# Nanobody designs against ribosomal silencing factor RsfS

The target is ribosomal silencing factor RsfS from Hyphomicrobiales.

Target sequence: MSATFDAALASLENSKAESIIPIDIRGRSTIGDYMIVASGRSHRHVTAVADHLVQALREAGCKEMRVEGLESGDWVLIDTGDIIVHIFRPEVRDFYNLEKIWLDDDFGDERAPGLVH

Starting nanobody, numbered sequentially along the chain: EVQLVESGGGVVQPGGSLRLSCAASGFTFSHYFMEWVRQAPGKGPEWVSSILGKRFLTLYADSVKGRFTISRDNSKNTLYLQMNSLRPEDTALYYCARGNPIYPAMFGNYYDYSSQGTLVTVSS

In silico complex, binder last:
């Protein structure tokens, strides 16, 4: 586990993000090493979790990040290169159904490795 | 094999309307969100709209809000884009895409498109 990954999980927990699920995406995608999915209770909570996460990652030495969706607060993506974090409102997370897509046979013959609670 | 075939493009005057269709096959359509992306001549791709499959949550780029409506018919495996109040700047080749579950086009990850798209030209 990288320091970036550890800092991301700690920040999400400290900000009271809900249903935090890290997913190992190595071997399935070249986009990154891990994806982390989490929920915020409201638009404001999603935004606050995202802001705190960006600050924590910067302090942990992550120099370059892309942050998308912060203005709306419905679905925020934070791309650190190796770690991709999704922060959702629960209604959007249910509709996106990200975990099911990873486990769907249509996504390929391989199941997503390392789905962690 | 995933296949996406766009149709419904054409030439229209400013203020006009068009409805684009995207026929999908080779995957369980209802399980995926779908996106429209456009590319104007000489420019890079631009995300237009997304629709999630289960509850039809819709999302739009600011440039098209209030003018475009994304929809889907899961029984026909078809995605739609209703374009109203068209402007010359809407001129582009329009593509549909199955949403990438890790990094969707609405966050700026524009995939290699294997489809031809459908051309929309808005000119007076």
């Amino acid at each position: 586990m990288s320091a970036t990954f550890d800092a991301a999980l700690a920040s999400l927990e400290n900000s009271k993000a809900e249903s935090i699920i890290p997913i190992d995406i190595r071997g399935r995608s070249t986009i990154g090493d891990y994806m982390i999915v989490a929920s915020g209770r409201s638009h404001r909570h999603v935004t606050a979790v995202a802001d705190h996460l960006v600050q924590a990652l910067r302090e942990a030495g992550c120099k370059e990040m892309r942050v998308e969706g912060l203005e709306s607060g419905d679905w925020v993506l934070i791309d650190t290169g190796d770690i991709i974090v999704h922060i959702f409102r629960p209604e959007v997370r249910d509709f996106y159904n990200l975990e099911k897509i990873w486990l769907d046979d249509d996504f390929g013959d391989e199941r997503a490795p390392g789905l962690v609670h | 094999e995933v296949q996406l075939v766009e149709s419904g493009g054409g030439v229209v005057q400013p203020g006009g309307s068009l409805r684009l269709s995207c026929a999908a096959s080779g995957f369980t359509f209802s399980h995926y969100f779908m996106e429209w992306v456009r590319q104007a001549p000489g420019k890079g791709p631009e995300w237009v709209s997304s629709i999630l499959g289960k509850r039809f949550l819709t999302l739009y780029a600011d440039s098209v809000k209030g003018r475009f409506t994304i929809s889907r018919d899961n029984s026909k495996n078809t995605l739609y884009l209703q374009m109203n109040s068209l402007r010359p700047e809407d001129t582009a080749l329009y593509y549909c895409a199955r949403g990438n579950p890790i990094y969707p086009a609405m966050f700026g990850n524009y995939y290699d498109y294997s489809s031809q798209g459908t051309l929309v030209t808005v000119s007076s």

Every structure and binding outcome here is a computed prediction, not a measurement.

## Ile102 to Ala

With Ile102 mutated to Ala, the binder's predicted grip on the target is looser than before. In the parent, here the starting nanobody, this CDR3 residue sits among the target's Ile25, Ile31, Met35, Ile84 and Trp102 and makes a backbone hydrogen bond to its His86. The mutant has no reliable bound model, plausibly because a methyl group fills too little of this hydrophobic pocket.

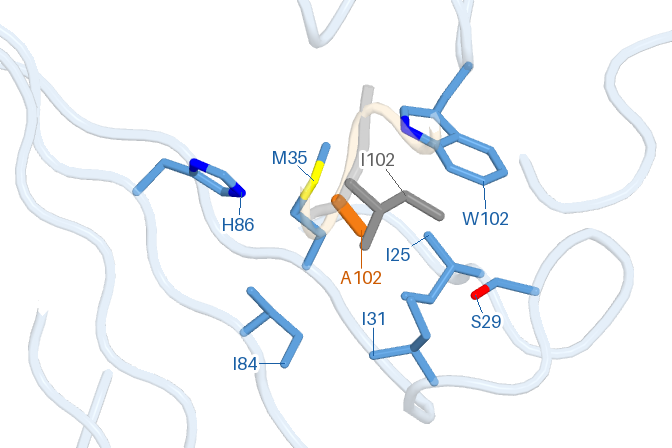
Binder Ile102 to Ala, with the old side chain gray, the new one orange, and target residues including Ile25, Met35 and Trp102 blue. Dashes in these pictures mark polar contacts in a single prediction; the text counts only contacts that most of the models share.

## Arg55 to Ser

Arg55 to Ser, in CDR2, is predicted to be an affinity-reducing change. The parent's arginine lies against target Phe95, whereas the serine design cannot be placed with confidence. Losing that packing may be the cost in this parent.

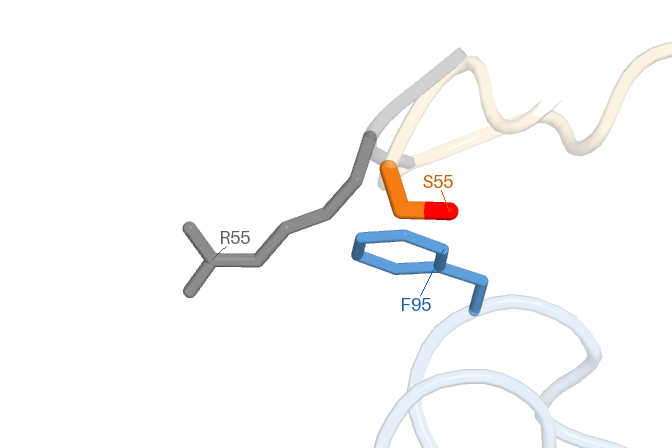
Arg55 to Ser, laid onto the parent's pose beside target Phe95.

## Arg55 to Leu and Ile102 to Leu

Computed affinity goes down when Arg55 and Ile102 both become Leu. The mutations alter the binder's contact with target Phe95 and its fit in the pocket around target Met35. No dependable pose emerges, and this design alone cannot apportion the loss.

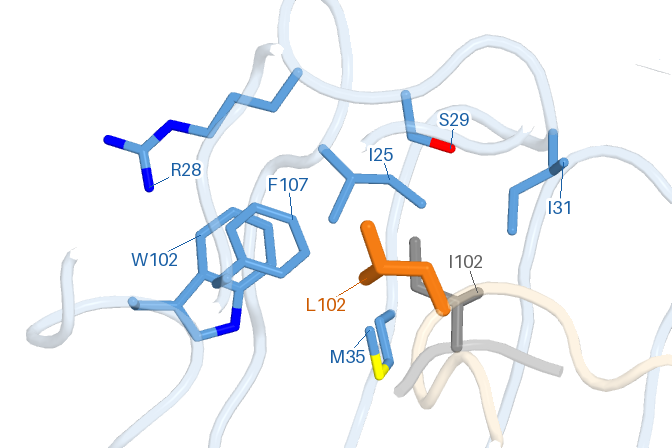
Ile102 to Leu in the double mutant, near target Ile25, Ile31, Met35 and Trp102.

## Ile102 to Leu

As far as predicted binding goes, Ile102 to Leu alone is detrimental. The parent's pocket contacts give way to an uncertain placement. Leucine matches isoleucine in size and is similarly hydrophobic but branches farther from the backbone, which suggests that the pocket selects for shape.

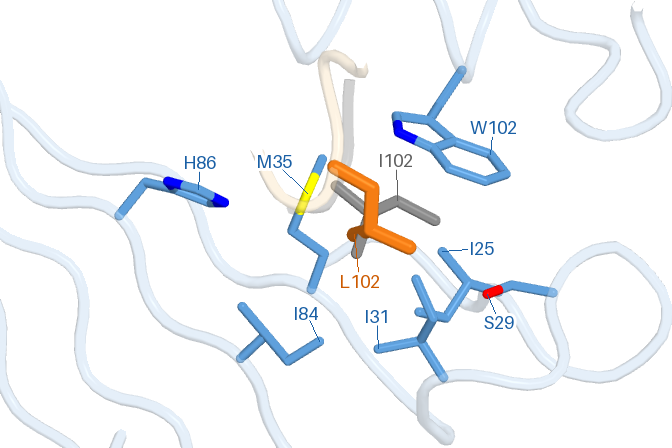
Ile102 to Leu among target Ile25, Ile31, Met35, Ile84 and His86.

## Phe107 to Leu

The binder bearing Phe107 to Leu is expected to engage the target less tightly than the parent does. This CDR3 ring rests on the target's Glu68, Trp75 and Leu77, and without it the model settles on no trustworthy pose. Leucine stays nonpolar but lacks the broad, flat face that probably suits this strand surface.

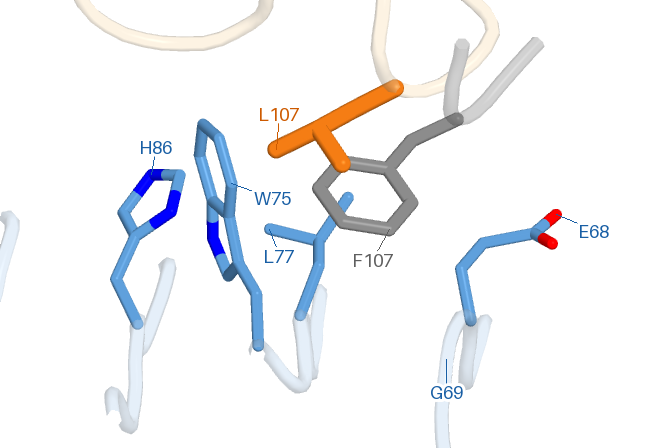
Binder Phe107 to Leu beside target Glu68, Trp75 and Leu77.

## Phe107 to Gly

Mutating binder Phe107 to Gly loosens the modelled grip. No side chain remains to cover target Trp75 and Leu77, and the complex is poorly defined. Added loop flexibility may compound the lost packing.

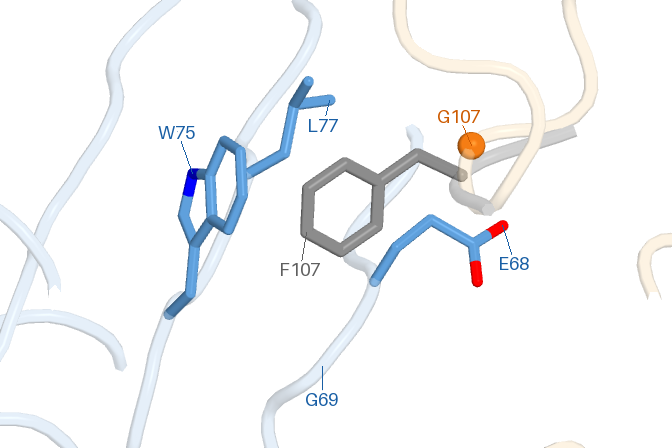
Binder Phe107 to Gly, overlaid on the parent's pose near target Glu68, Trp75 and Leu77.

## Lys54 to Trp and Pro101 to Met

Together, Lys54 to Trp and Pro101 to Met reduce predicted affinity. In the parent, Lys54 only grazes target Phe95, while Pro101 makes a backbone hydrogen bond to target Tyr96 and leans on the target's Ile101 and Phe107. The mutant has no credible pose to inspect. Either new bulk in CDR2 or a less rigid CDR3 could be responsible.

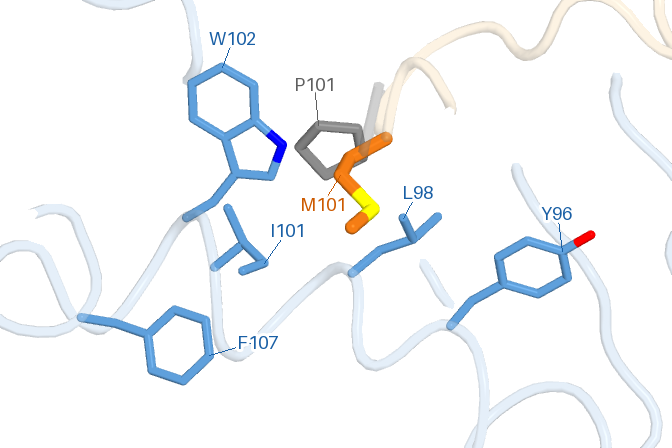
Pro101 to Met near target Tyr96, Leu98, Ile101 and Phe107.

## Leu57 to Phe

With Leu57 mutated to Phe, computed affinity goes up. This CDR2 position trades its contact with target Phe95 for packing on target Asp74 and Val92. The pose shifts, and binder Thr28 loses a hydrogen bond to target Asp106. The larger ring seems to reach enough new surface to outweigh that loss, and this design becomes the parent.

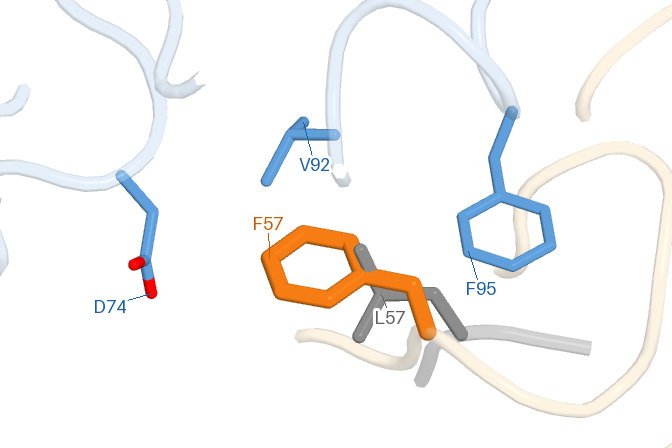
Leu57 to Phe with target Asp74, Val92 and Phe95.

## Phe107 to Val

For predicted binding, mutating binder Phe107 to Val is strongly detrimental. In the new parent, the residue covers target Glu68, Trp75 and Leu77 and also forms a backbone hydrogen bond to target Arg66. Valine, like leucine and glycine, leaves the binding mode unresolved, reinforcing the inference that this patch needs a large aromatic partner.

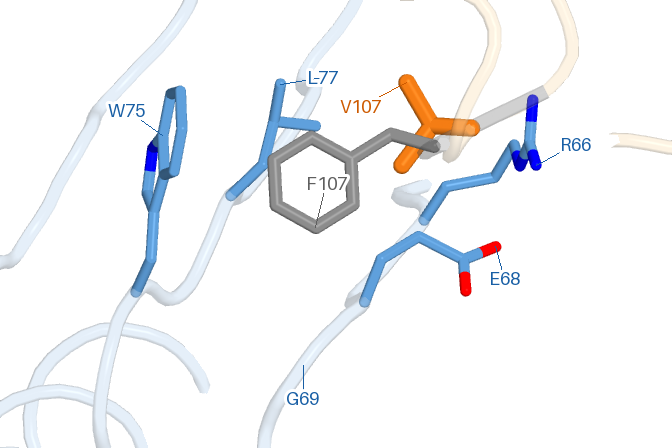
Binder Phe107 to Val, set on the parent's pose by target Arg66, Glu68, Trp75 and Leu77.

## Phe27 to Ile and Leu52 to Tyr

The binder bearing Phe27 to Ile and Leu52 to Tyr is modelled as engaging less tightly than the parent. Position 27, in CDR1, has no consistent target contact before or after. Position 52, in CDR2, moves from target Phe95 to Tyr96 as the pose shifts, and binder Ile102 picks up target Ile84. These contacts do not explain the decline, and neither mutation is tested alone.

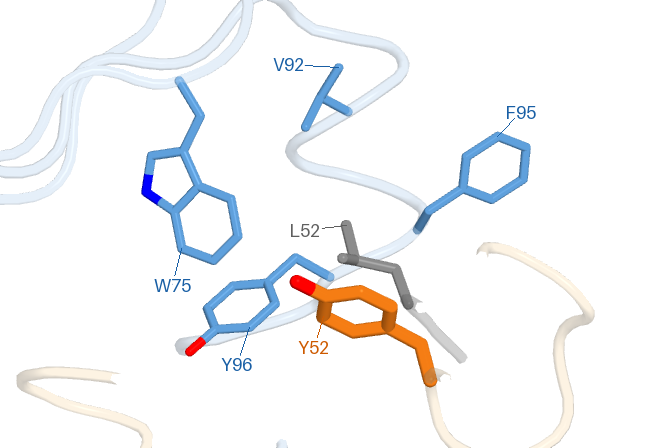
Leu52 to Tyr near target Trp75, Val92, Phe95 and Tyr96.

## Leu52 to Pro

The Leu52 to Pro design has a far tighter predicted grip than its parent. Where leucine meets target Phe95, proline lies against both Phe95 and Tyr96. Binder Ser50 and Phe57 gain backbone hydrogen bonds to that tyrosine, and Ser50 also packs against it, while binder Pro101 loses its backbone bond there. The compact, rigid proline may shape CDR2 to fit closely around target Tyr96. The parent now carries Pro52 and Phe57.

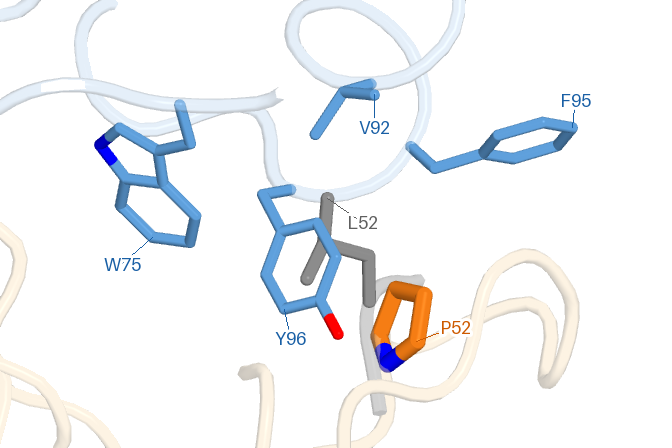
Leu52 to Pro beside target Val92, Phe95 and Tyr96.

## Ile102 to Gly

In the modelled complex, Ile102 to Gly is an affinity-reducing change. The backbone hydrogen bond to target His86 survives, but the residue's pocket packing disappears. Elsewhere, binder Arg98 gains a hydrogen bond to the backbone of target Asp106, and binder Phe57 loses touch with target Glu91. The improved CDR2 may keep the binder in place, with the empty pocket the likely penalty.

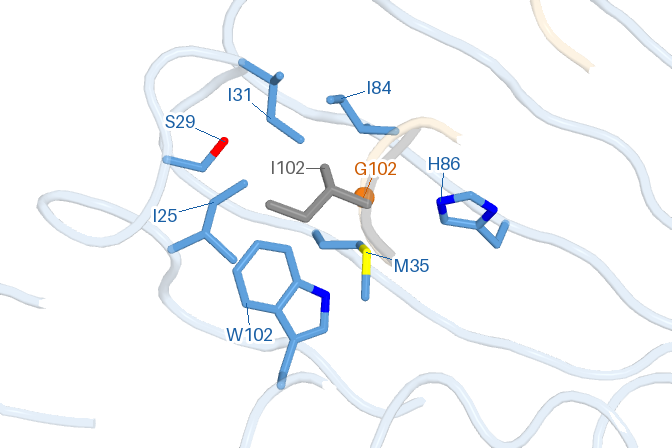
Ile102 to Gly among target Ile25, Met35, Ile84, His86 and Trp102.

## Ile102 to Met

Predicted affinity falls with Ile102 to Met. Methionine keeps the backbone bond to target His86 and the packing on target Ile25, Ile31 and Met35. It adds the target's Ser29 but gives up its Ile84 and Trp102. A flexible, unbranched chain apparently fills the pocket less well than isoleucine.

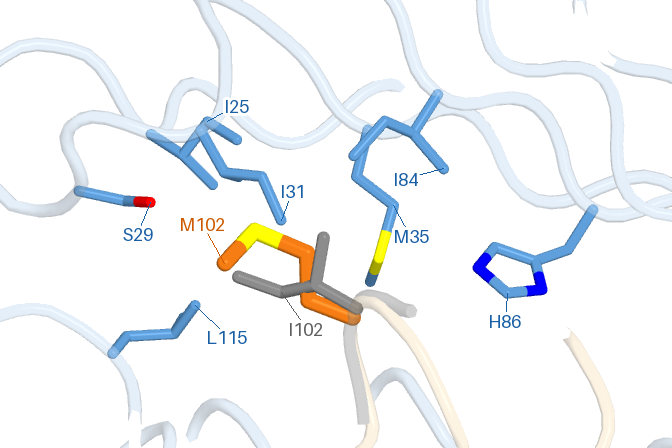
Ile102 to Met with target Ile25, Ser29, Ile31, Met35 and His86.

## Arg55 to Gly and Leu59 to Phe

As far as computed binding goes, pairing Arg55 to Gly with Leu59 to Phe is beneficial. Binder Phe59 keeps leucine's contacts with target Trp75 and Tyr96 and extends to target Asp74 and Val92. Arg55 has no persistent target contact in this parent, so it may now be cheap to replace, and glycine just brushes target Phe95. Packing is lost between binder Ser50 and target Tyr96, and between binder Phe56 and target Phe95.

The wider reach of Phe59 is a plausible source of the gain, but neither mutation is isolated. Both are carried forward in the new parent.

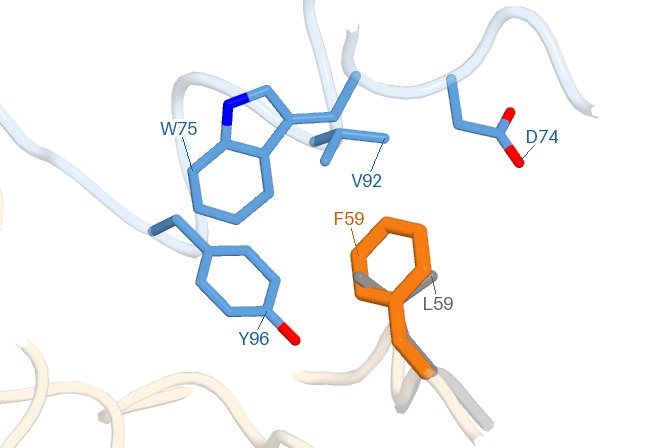
Leu59 to Phe against target Asp74, Trp75, Val92 and Tyr96.

## Phe59 to Met and Asn100 to Leu

With Phe59 to Met and Asn100 to Leu, the expected grip is far looser than before. The binder gives up the ring that spans target Trp75 and Tyr96, along with a CDR3 asparagine that only skims target Ile31. No reliable pose remains. Lost aromatic packing could explain this, but so could a change in the shape of CDR3.

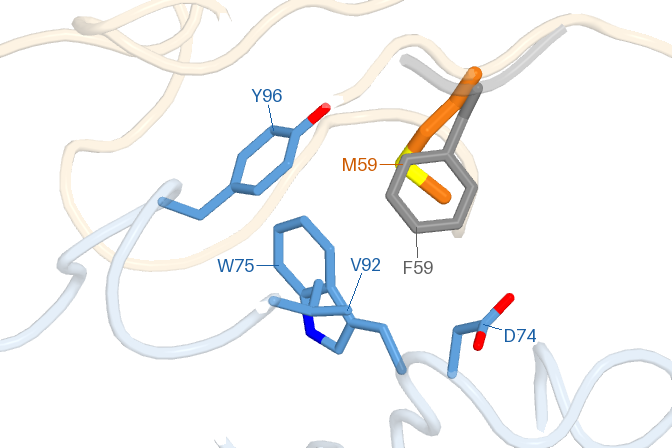
Phe59 to Met, superposed on the parent's pose by target Asp74, Trp75, Val92 and Tyr96.

## Phe33 to Arg

Phe33 to Arg is predicted to reduce affinity sharply. The parent's CDR1 ring nestles against target Tyr96, Leu98 and Ile101, while the mutant cannot be positioned reliably. These largely nonpolar side chains probably offer little compensation for burying a positive charge.

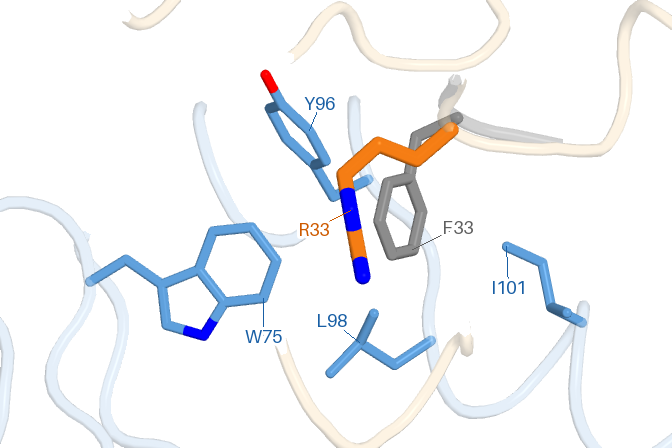
Phe33 to Arg, laid onto the parent's pose near target Tyr96, Leu98 and Ile101.

## Ile102 to Leu and Phe107 to Leu

Computed affinity drops steeply when binder Ile102 and Phe107 both become Leu. The mutations affect the pocket around target Met35 and the surface at target Trp75, and no convincing complex forms in the model. Each is unfavorable alone in the starting nanobody, and the CDR2 gains do not rescue the pair.

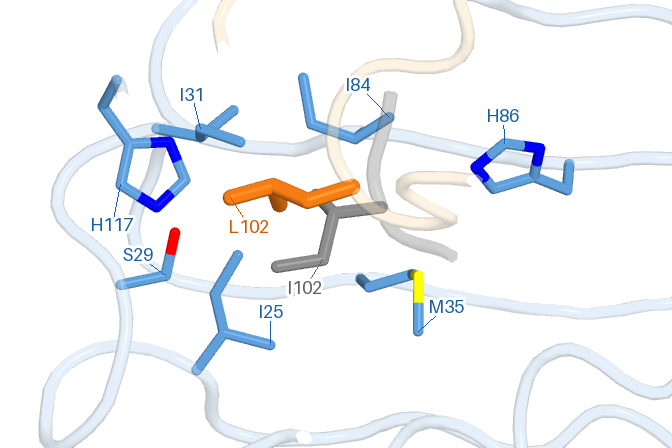
Ile102 to Leu in the double mutant, overlaid on the parent's pose with target Ile25, Ile31, Met35 and Ile84.

## Pro101 to Tyr

The binder bearing Pro101 to Tyr is predicted to engage the target less tightly than the parent. Tyrosine retains contact with the target's Leu98 and Ile101 but not its Phe107. Target Asp106 also loses its packing with binder Phe27 and its hydrogen bonds with binder Thr28, although binder Phe56 regains target Phe95. The bulkier residue may ease this target loop away from CDR1.

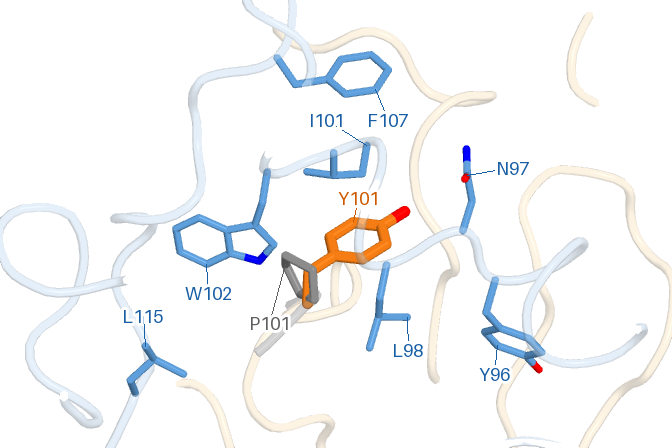
Pro101 to Tyr near target Leu98, Ile101 and Phe107.

## The best design and what RsfS asks of a binder

The best design carries Leu52 to Pro, Arg55 to Gly, Leu57 to Phe and Leu59 to Phe. Its interface is confidently modelled, and its predicted binding is far better than that of the starting nanobody.

Final sequence: EVQLVESGGGVVQPGGSLRLSCAASGFTFSHYFMEWVRQAPGKGPEWVSSIPGKGFFTFYADSVKGRFTISRDNSKNTLYLQMNSLRPEDTALYYCARGNPIYPAMFGNYYDYSSQGTLVTVSS

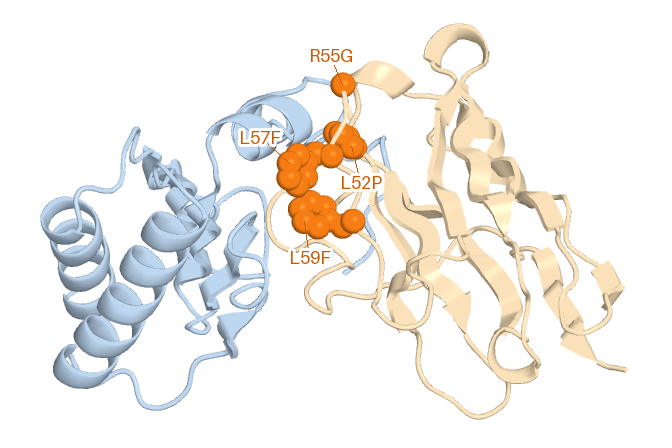
The final complex, with the target pale blue, the binder pale orange and the side chains that differ from the start as orange spheres.

The predictions favor a closely fitted, largely hydrophobic interface. In CDR3, they prefer Ile102 in the pocket lined by target Ile25, Ile31, Met35, Ile84 and Trp102, and the binder's aromatic Phe107 over target Trp75 and Leu77. Around target Tyr96, they favor a compact proline at binder position 52 and phenylalanines at 33, 57 and 59, though the gain with Phe59 is seen only alongside Gly55. Proline remains the preferred residue at binder position 101.

Polar contacts complete the modelled interface. Binder Thr28 hydrogen-bonds to target Asp106, binder His31 to target Asp104, and binder Tyr103 to target Arg66 and Asp79. These positions are never mutated, so their contribution is untested.

The predictions argue against shrinking or reshaping the binder's Ile102 or Phe107, even to leucine, against placing arginine at position 33, and against adding bulk at position 101. They favor keeping those CDR1 and CDR3 contacts intact while refining the fit of CDR2 around target Val92, Phe95 and Tyr96.